Side-chain preferences of a nanobody modelled against the copper chaperone PCu(A)C

The starting design is a nanobody that rests its three complementarity-determining regions (CDRs) and part of its framework against strands and loops of the target, the copper chaperone PCu(A)C from Actinomycetota. Every structure and every verdict on binding here comes from a computed interface, not from measurement.

Target sequence: MRKYSVTALSLAIALSITGCAAGANSPTANTKQVTDGVEAKIVDHGSDVTVTGLLLVAQPDGSAVLVATMVNAAAEQEDLLAIAAGQVMGTLSETSLPMLQNQPLRFSGDTANAKAFFIGLNILPGNRVPVKIFFSRAGEMTLDALVVEQSGIYSGVVA

Starting nanobody sequence: QVQLQESGGGLVQPGGSLRLSCAASGFTVSNATLYWVRQAPGEGREWVSVILSVGGRTYYADSVKGRFTIARDNVKNTLYLLMDSLKSDDTAVYYCAAQVKRPGAPVTTQHWGQGTQVTVSS

The two are predicted to dock like this:
Amino acid sequence: MRKYSVTALSLAIALSITGCAAGANSPTANTKQVTDGVEAKIVDHGSDVTVTGLLLVAQPDGSAVLVATMVNAAAEQEDLLAIAAGQVMGTLSETSLPMLQNQPLRFSGDTANAKAFFIGLNILPGNRVPVKIFFSRAGEMTLDALVVEQSGIYSGVVA
Amino acid sequence: QVQLQESGGGLVQPGGSLRLSCAASGFTVSNATLYWVRQAPGEGREWVSVILSVGGRTYYADSVKGRFTIARDNVKNTLYLLMDSLKSDDTAVYYCAAQVKRPGAPVTTQHWGQGTQVTVSS
Repeated sequence: MRKYSVTALSLAIALSITGCAAGANSPTANTKQVTDGVEAKIVDHGSDVTVTGLLLVAQPDGSAVLVATMVNAAAEQEDLLAIAAGQVMGTLSETSLPMLQNQPLRFSGDTANAKAFFIGLNILPGNRVPVKIFFSRAGEMTLDALVVEQSGIYSGVVA
Repeated sequence: QVQLQESGGGLVQPGGSLRLSCAASGFTVSNATLYWVRQAPGEGREWVSVILSVGGRTYYADSVKGRFTIARDNVKNTLYLLMDSLKSDDTAVYYCAAQVKRPGAPVTTQHWGQGTQVTVSS
């Protein structure tokens, strides 16, 4: 085996690790679609929830919009019931967002089916903020989210 | 019309206890996410405790965990905050808050009471 084969394997391992990593920002490039998002997973007592690509997009008025994908892999229905960024409780598209098995909640893009945003967050792009997610079955998940500018691929992300 | 009215605040010594109440009207408390928020002088608002609409699961900020208890009474349509082992750092105006979804609205709306003052001082 050549050493550059090991290097290519290391790059593939890094990409697969970002798919499985708990709520920490990757030091290397994540996926092609979301480079700054964080991920976390809860597998506990029949719960199986994965959150991927989580970040916040700063708005001109000081609010921030959630970008994330959330998937319940368990057969029992999960629900997203509340989310907080720092000290701010988020506004949601519903009071309870059902998560049927393998049917994602998507908070941005053309396939978005949910909305969450944080009025008065006032965190500047480039900073990180803890995001707490409260599920009906899986409990609390915490991620250290990057706040990004409303520019480039995020220019259409609005509250 | 959604209304929230807090009561039960006051002056208490360190180590003391208080029970805050929040009477709700215009919605059913079991159908909303309910929470307590506090604001100390010169500071921003911070969430303190949350009770979720489905299953009634409760969550607490780290600063109050083990000392405060959130509860709701669906018969009286009322939210409570039981505060034990109070510290001077707990001095704040405490607001009751609700996330309510109106039929046809695109998002939930946040509704707040007027607040009740809690002062922890010897």

Residues are numbered sequentially along each chain, not by an antibody scheme. The binder's Tyr35, Trp47 and Val50 gather around target Met89, while CDR2 covers target Leu81 and Phe134. CDR3 follows the target loop from Met89 to Thr95, hydrogen bonding to its backbone. Each trial is compared with the template, the best design up to that point.

Trial 1 changes Asn31 to Thr in CDR1 and is predicted to boost binding. Both side chains only graze target Thr95, so the contacts do not explain the gain. A β-branched threonine may favor a useful loop shape, but that is conjecture. Thr31 enters the template.

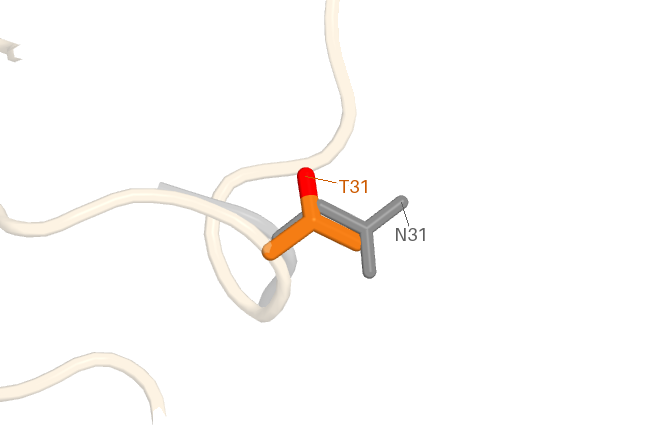
Asn31 to Thr, with the old side chain in gray and the new in orange; target residues, blue in close-ups, are too distant to be drawn here. These views use one predicted model apiece and draw its polar contacts as dashes; a bond that most other predictions lack is treated as absent in the text.

Trial 2, Thr33 to Val in CDR1, gives a variant that is far less likely to bind, by the model. The threonine hydrogen bonds to the backbone of target Leu81. Valine has nearly the same shape but no hydroxyl, and it merely brushes target Leu81 and Thr95. Binder Trp47 also loses its contact with target Ala84 and its hydrogen bonds to the target backbone at Gly86 and Gln87, which suggests a wider shift in how the nanobody sits. The template is unchanged.

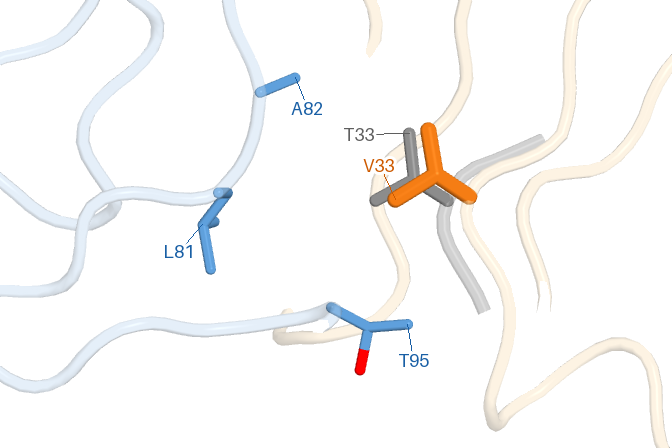
Thr33 to Val, with target Leu81, Ala82 and Thr95.

In trial 3, Val107 to Tyr and Thr108 to Lys, both in CDR3, are together predicted to diminish binding sharply. In the template, Val107 lies against target Ser93 and Phe117, and Thr108 hydrogen bonds to the backbone of target Leu92 while touching Glu94 and Thr95 in the same loop. The variant cannot be placed reliably, so its contacts are unknown. Either larger side chain might obstruct the close approach of the two backbones, and neither is kept.

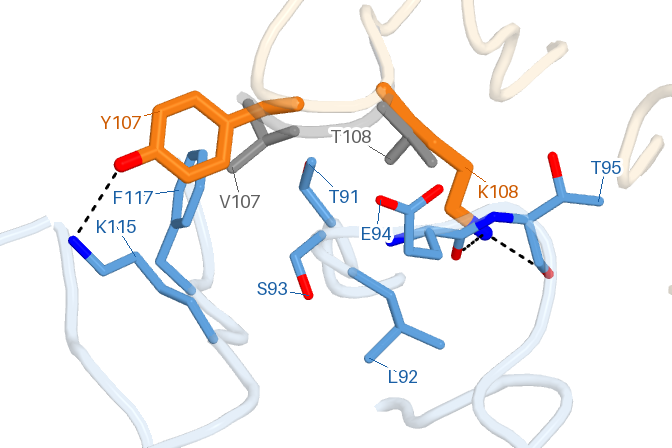
Val107 to Tyr and Thr108 to Lys, with target Thr91 through Thr95, Lys115 and Phe117.

Trial 4 combines Thr33 to Val with Gln99 to Asn in CDR3, and by the model the result is more likely to bind. Val33 gives up the hydrogen bond to target Leu81 but now settles against target Ala82. Gln99 bonds to the target backbone at Gly90 and Leu92, whereas asparagine, one methylene shorter, keeps only the bond to Gly90. Nearby, binder Val107 gains contact with target Thr91 and Leu92. Since this variant differs from that of trial 2 only at position 99, Asn99 accounts for the recovery when Val33 is present, perhaps by letting the surfaces seat more closely. Both substitutions are carried forward.

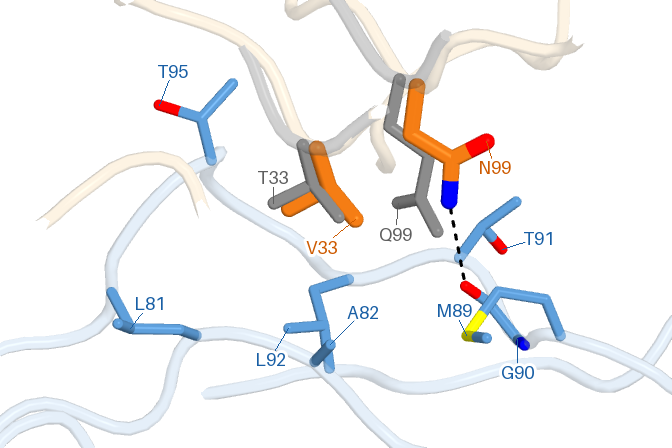
Thr33 to Val and Gln99 to Asn, with target Leu81, Ala82, Met89 through Leu92 and Thr95.

Trial 5 takes Val54 to Tyr in CDR2 and is predicted to diminish binding greatly. Valine makes a compact hydrophobic contact with target Leu81, which the much larger tyrosine hardly reaches. Binder Val33 also parts from target Ala82, and binder Gln110 from target Thr91. The ring seems a poor fit for a site that accommodates a short branched side chain, and Val54 stays.

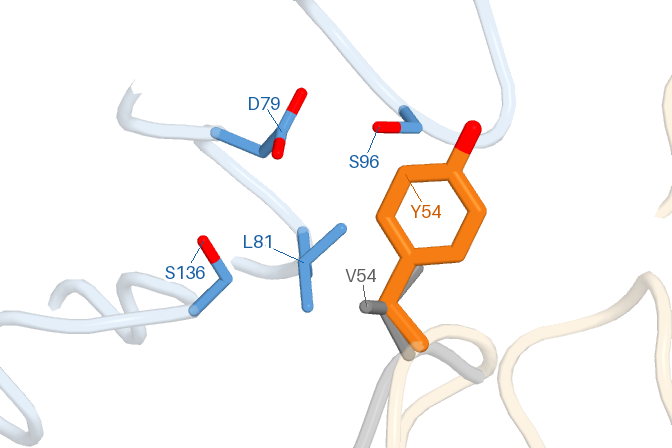
Val54 to Tyr, with target Asp79, Leu81, Ser96 and Ser136.

With Tyr59 to Ile in CDR2, the design in trial 6 is less likely to bind, by the model. Tyrosine spans target Phe134 and Glu140, while isoleucine reaches only the phenylalanine. Binder Trp47 loses its hold on target Gly86 and Lys132, and new contacts elsewhere, such as binder Gln110 against target Ile119, evidently do not compensate. The reach of the aromatic side chain probably matters across these strands, and the template retains it.

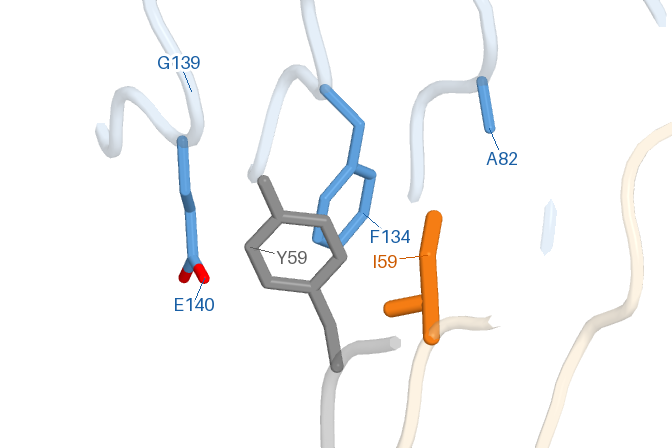
Tyr59 to Ile, with target Ala82, Phe134, Gly139 and Glu140.

Trial 7 pairs Thr31 to Ile in CDR1 with Thr108 to Arg in CDR3, a combination predicted to diminish binding severely. Thr31 only skims target Thr95, whereas Thr108 is fastened to the backbone of target Leu92. No dependable pose emerges for the variant. As in trial 3, a long cationic residue at position 108 is a plausible cause, although neither trial tests it alone. Both threonines remain.

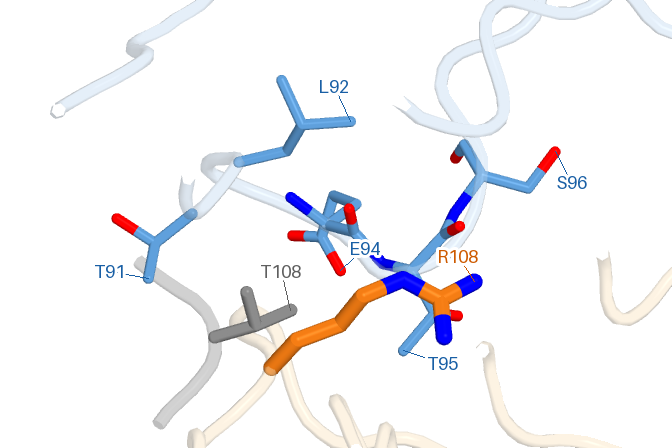
Thr108 to Arg, laid onto the earlier design's pose, with target Thr91, Leu92, Glu94, Thr95 and Ser96.

Lys101 to Arg, the CDR3 substitution of trial 8, leaves the design much less likely to bind, by the model. In this template the lysine hydrogen bonds to the backbone of target Ser93. Arginine preserves that bond and adds a salt bridge to target Glu94, but binder Val107 loses contact with target Leu92, as does binder Gln110 with target Thr91. The bulkier guanidinium group may disturb the loop, though these small changes do not explain so large a drop. Lys101 is retained.

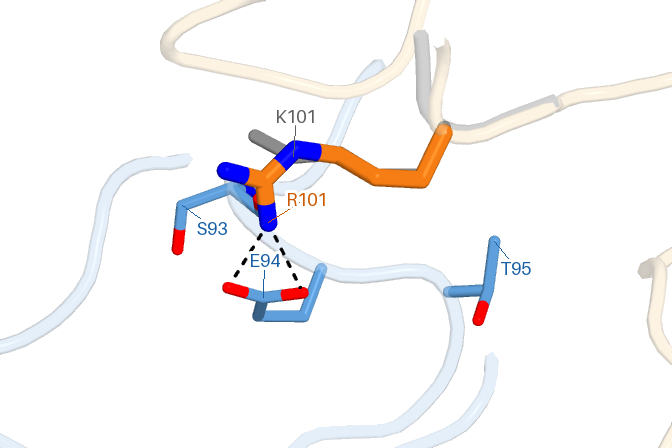
Lys101 to Arg, with target Ser93, Glu94 and Thr95.

Trial 9 introduces Leu34 to Met in CDR1 and Val107 to Ala in CDR3, and the pair is predicted to boost binding. Neither residue at position 34 makes lasting contact with the target, so any effect there is presumably internal to the nanobody. Val107 touches target Thr91, Leu92, Ser93, Lys115 and Phe117, of which alanine keeps only Phe117. A methyl group may suffice against that ring while easing crowding, but the gain cannot be assigned to either substitution. Both join the template.

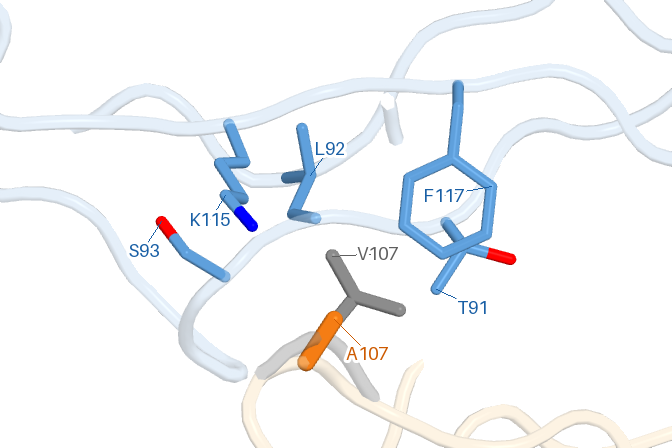
Val107 to Ala, with target Thr91, Leu92, Ser93, Lys115 and Phe117.

In trial 10, Tyr35 to Asn in CDR1 and Arg57 to Lys in CDR2 make the design far less likely to bind, by the model. Tyr35 rests on target Met89, a favorable pairing of an aromatic ring with a sulfur-bearing side chain, and Arg57 hydrogen bonds to the backbone of target Arg137. The variant's placement is too uncertain to interpret. Asparagine lacks the ring's nonpolar surface, and lysine keeps arginine's charge without its bonding geometry, so either could be responsible. The template stands.

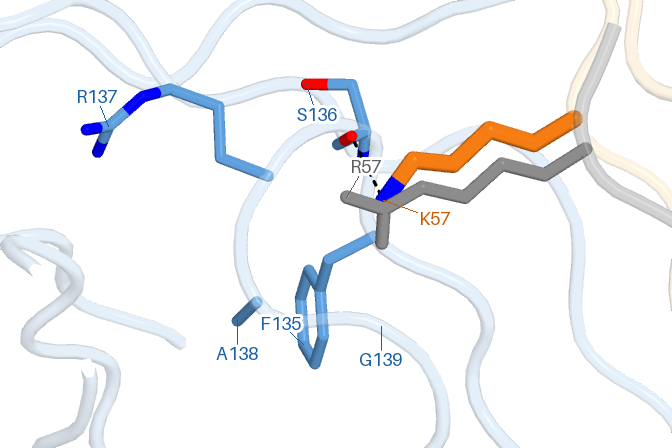
Arg57 to Lys, with target Phe135 through Gly139.

Trial 11 alters the same positions, Tyr35 to Leu and Arg57 to Leu, and is predicted to diminish binding steeply. Again there is no trustworthy pose. Leucine could in principle offer target Met89 a hydrophobic partner, but its side chain cannot hydrogen bond to the backbone of target Arg137. Hydrophobicity alone appears insufficient at one or both positions, and neither substitution is adopted.

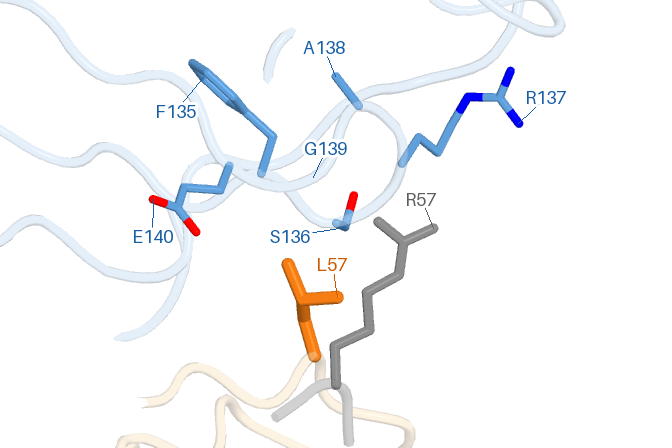
Arg57 to Leu, laid onto the earlier design's pose, with target Phe135 through Glu140.

After Asn99 to Ser in CDR3, the design in trial 12 is much less likely to bind, by the model. Serine loses the hydrogen bond to the backbone of target Gly90 and makes only glancing contact with target Thr95. Binder Gln110 switches its own bond from the backbone of target Met89 to that of Gly90, and binder Trp47 leaves target Val88. Both glutamine and asparagine reach Gly90 from position 99, so serine is probably too short. Asn99 stays.

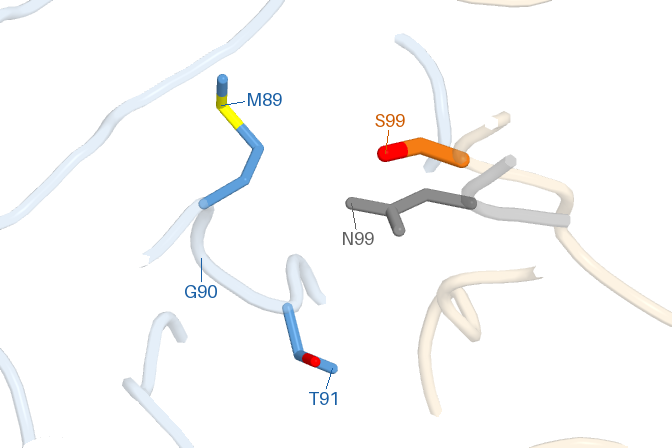
Asn99 to Ser, with target Met89, Gly90 and Thr91.

Trial 13, Val54 to Thr in CDR2, is predicted to diminish binding strongly. Threonine lies against target Leu81 just as valine does, so the contacts offer no explanation. Replacing a methyl with a hydroxyl beside a leucine may carry a desolvation cost. Together with trial 5, this suggests that the position needs to be both compact and nonpolar, and the template keeps valine.

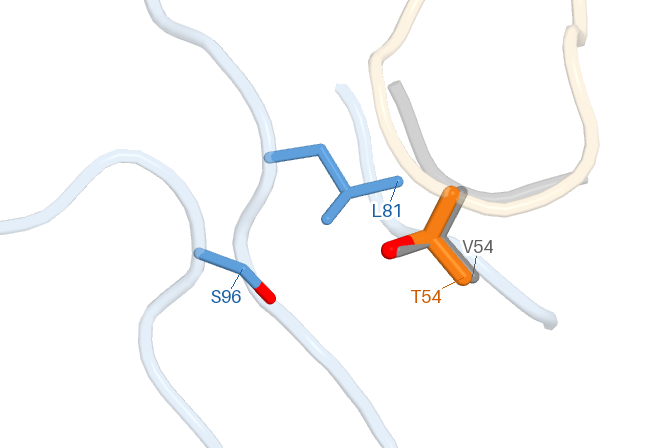
Val54 to Thr, with target Leu81 and Ser96.

Trial 14 joins Leu52 to Phe in CDR2 with Ala107 to Gly in CDR3, and the model finds the variant far less likely to bind. Phenylalanine keeps leucine's contacts with target Leu81 and Phe134 and extends to target Ala82, which binder Val33 no longer touches. Glycine exchanges the contact with target Phe117 for a main-chain hydrogen bond to target Ser93. Binder Arg57 gains bonds to the target backbone at Phe135 and Ser136, but binder Trp47 loses target Gly86 and Lys132. Crowding by the ring or added flexibility from glycine could each outweigh the new contacts. Both substitutions are set aside.

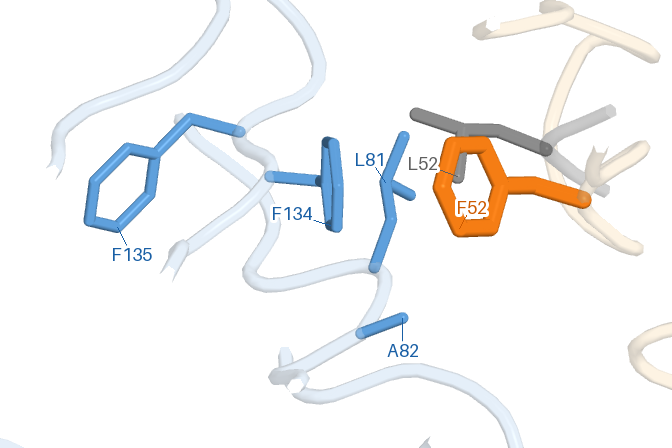
Leu52 to Phe, with target Leu81, Ala82, Phe134 and Phe135.

In trial 15, Arg57 to His and Tyr59 to Thr, both in CDR2, are predicted to diminish binding by a wide margin. The shorter histidine loses the bond to the backbone of target Arg137 and scarcely meets target Ser136. Threonine still touches target Phe134 and hydrogen bonds to target Glu140, but lacks tyrosine's packing against that glutamate and the adjacent Gly139. Reduced reach at either position would fit the earlier trials, and the template is left as it is.

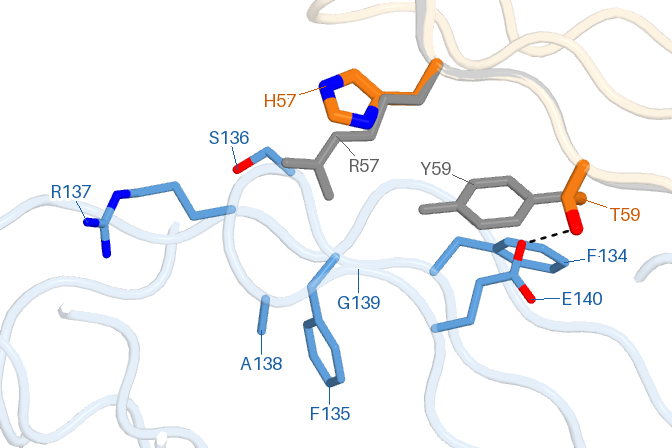
Arg57 to His and Tyr59 to Thr, with target Phe134 through Glu140.

The best design overall is therefore that of trial 9, which carries Asn31 to Thr, Thr33 to Val, Leu34 to Met, Gln99 to Asn and Val107 to Ala. By the model, it is far more likely to bind than the starting design, and its interface is predicted with confidence.

Final nanobody sequence: QVQLQESGGGLVQPGGSLRLSCAASGFTVSTAVMYWVRQAPGEGREWVSVILSVGGRTYYADSVKGRFTIARDNVKNTLYLLMDSLKSDDTAVYYCAANVKRPGAPATTQHWGQGTQVTVSS

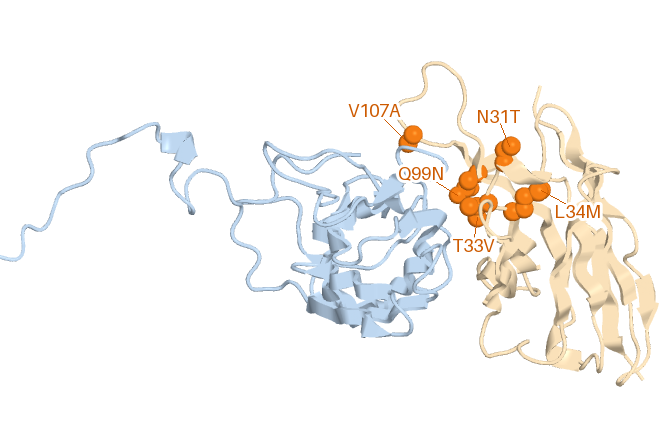
The whole final complex, with the target in pale blue, the binder in pale orange and the side chains that differ from the start as orange spheres.

Against this target, the predictions favor a binder that covers the exposed hydrophobic residues with closely fitted side chains. Binder Tyr35, Trp47 and Val50 surround target Met89, although the last two are never varied. Binder Leu52 and a small nonpolar Val54 cover target Leu81, and an aromatic Tyr59 stretches from target Phe134 to Glu140. Binder Val33 is favored only alongside Asn99, and Ala107, tested together with Met34, provides a small contact with target Phe117.

The predictions also favor polar side chains of suitable length to meet the target's backbone: binder Arg57 for target Arg137, Asn99 for target Gly90 and Thr108 for target Leu92. Near target Glu94, they prefer lysine to arginine at binder position 101. They argue against a bulky or polar residue at binder position 54, serine at 99 and loss of the ring at 59. Less certainly, because the evidence comes from paired substitutions, they disfavor long cationic residues at 108, phenylalanine at 52, tyrosine or glycine at 107, and replacement of Tyr35 or Arg57. Throughout, predicted binding seems to depend more on fit than on simply adding contacts.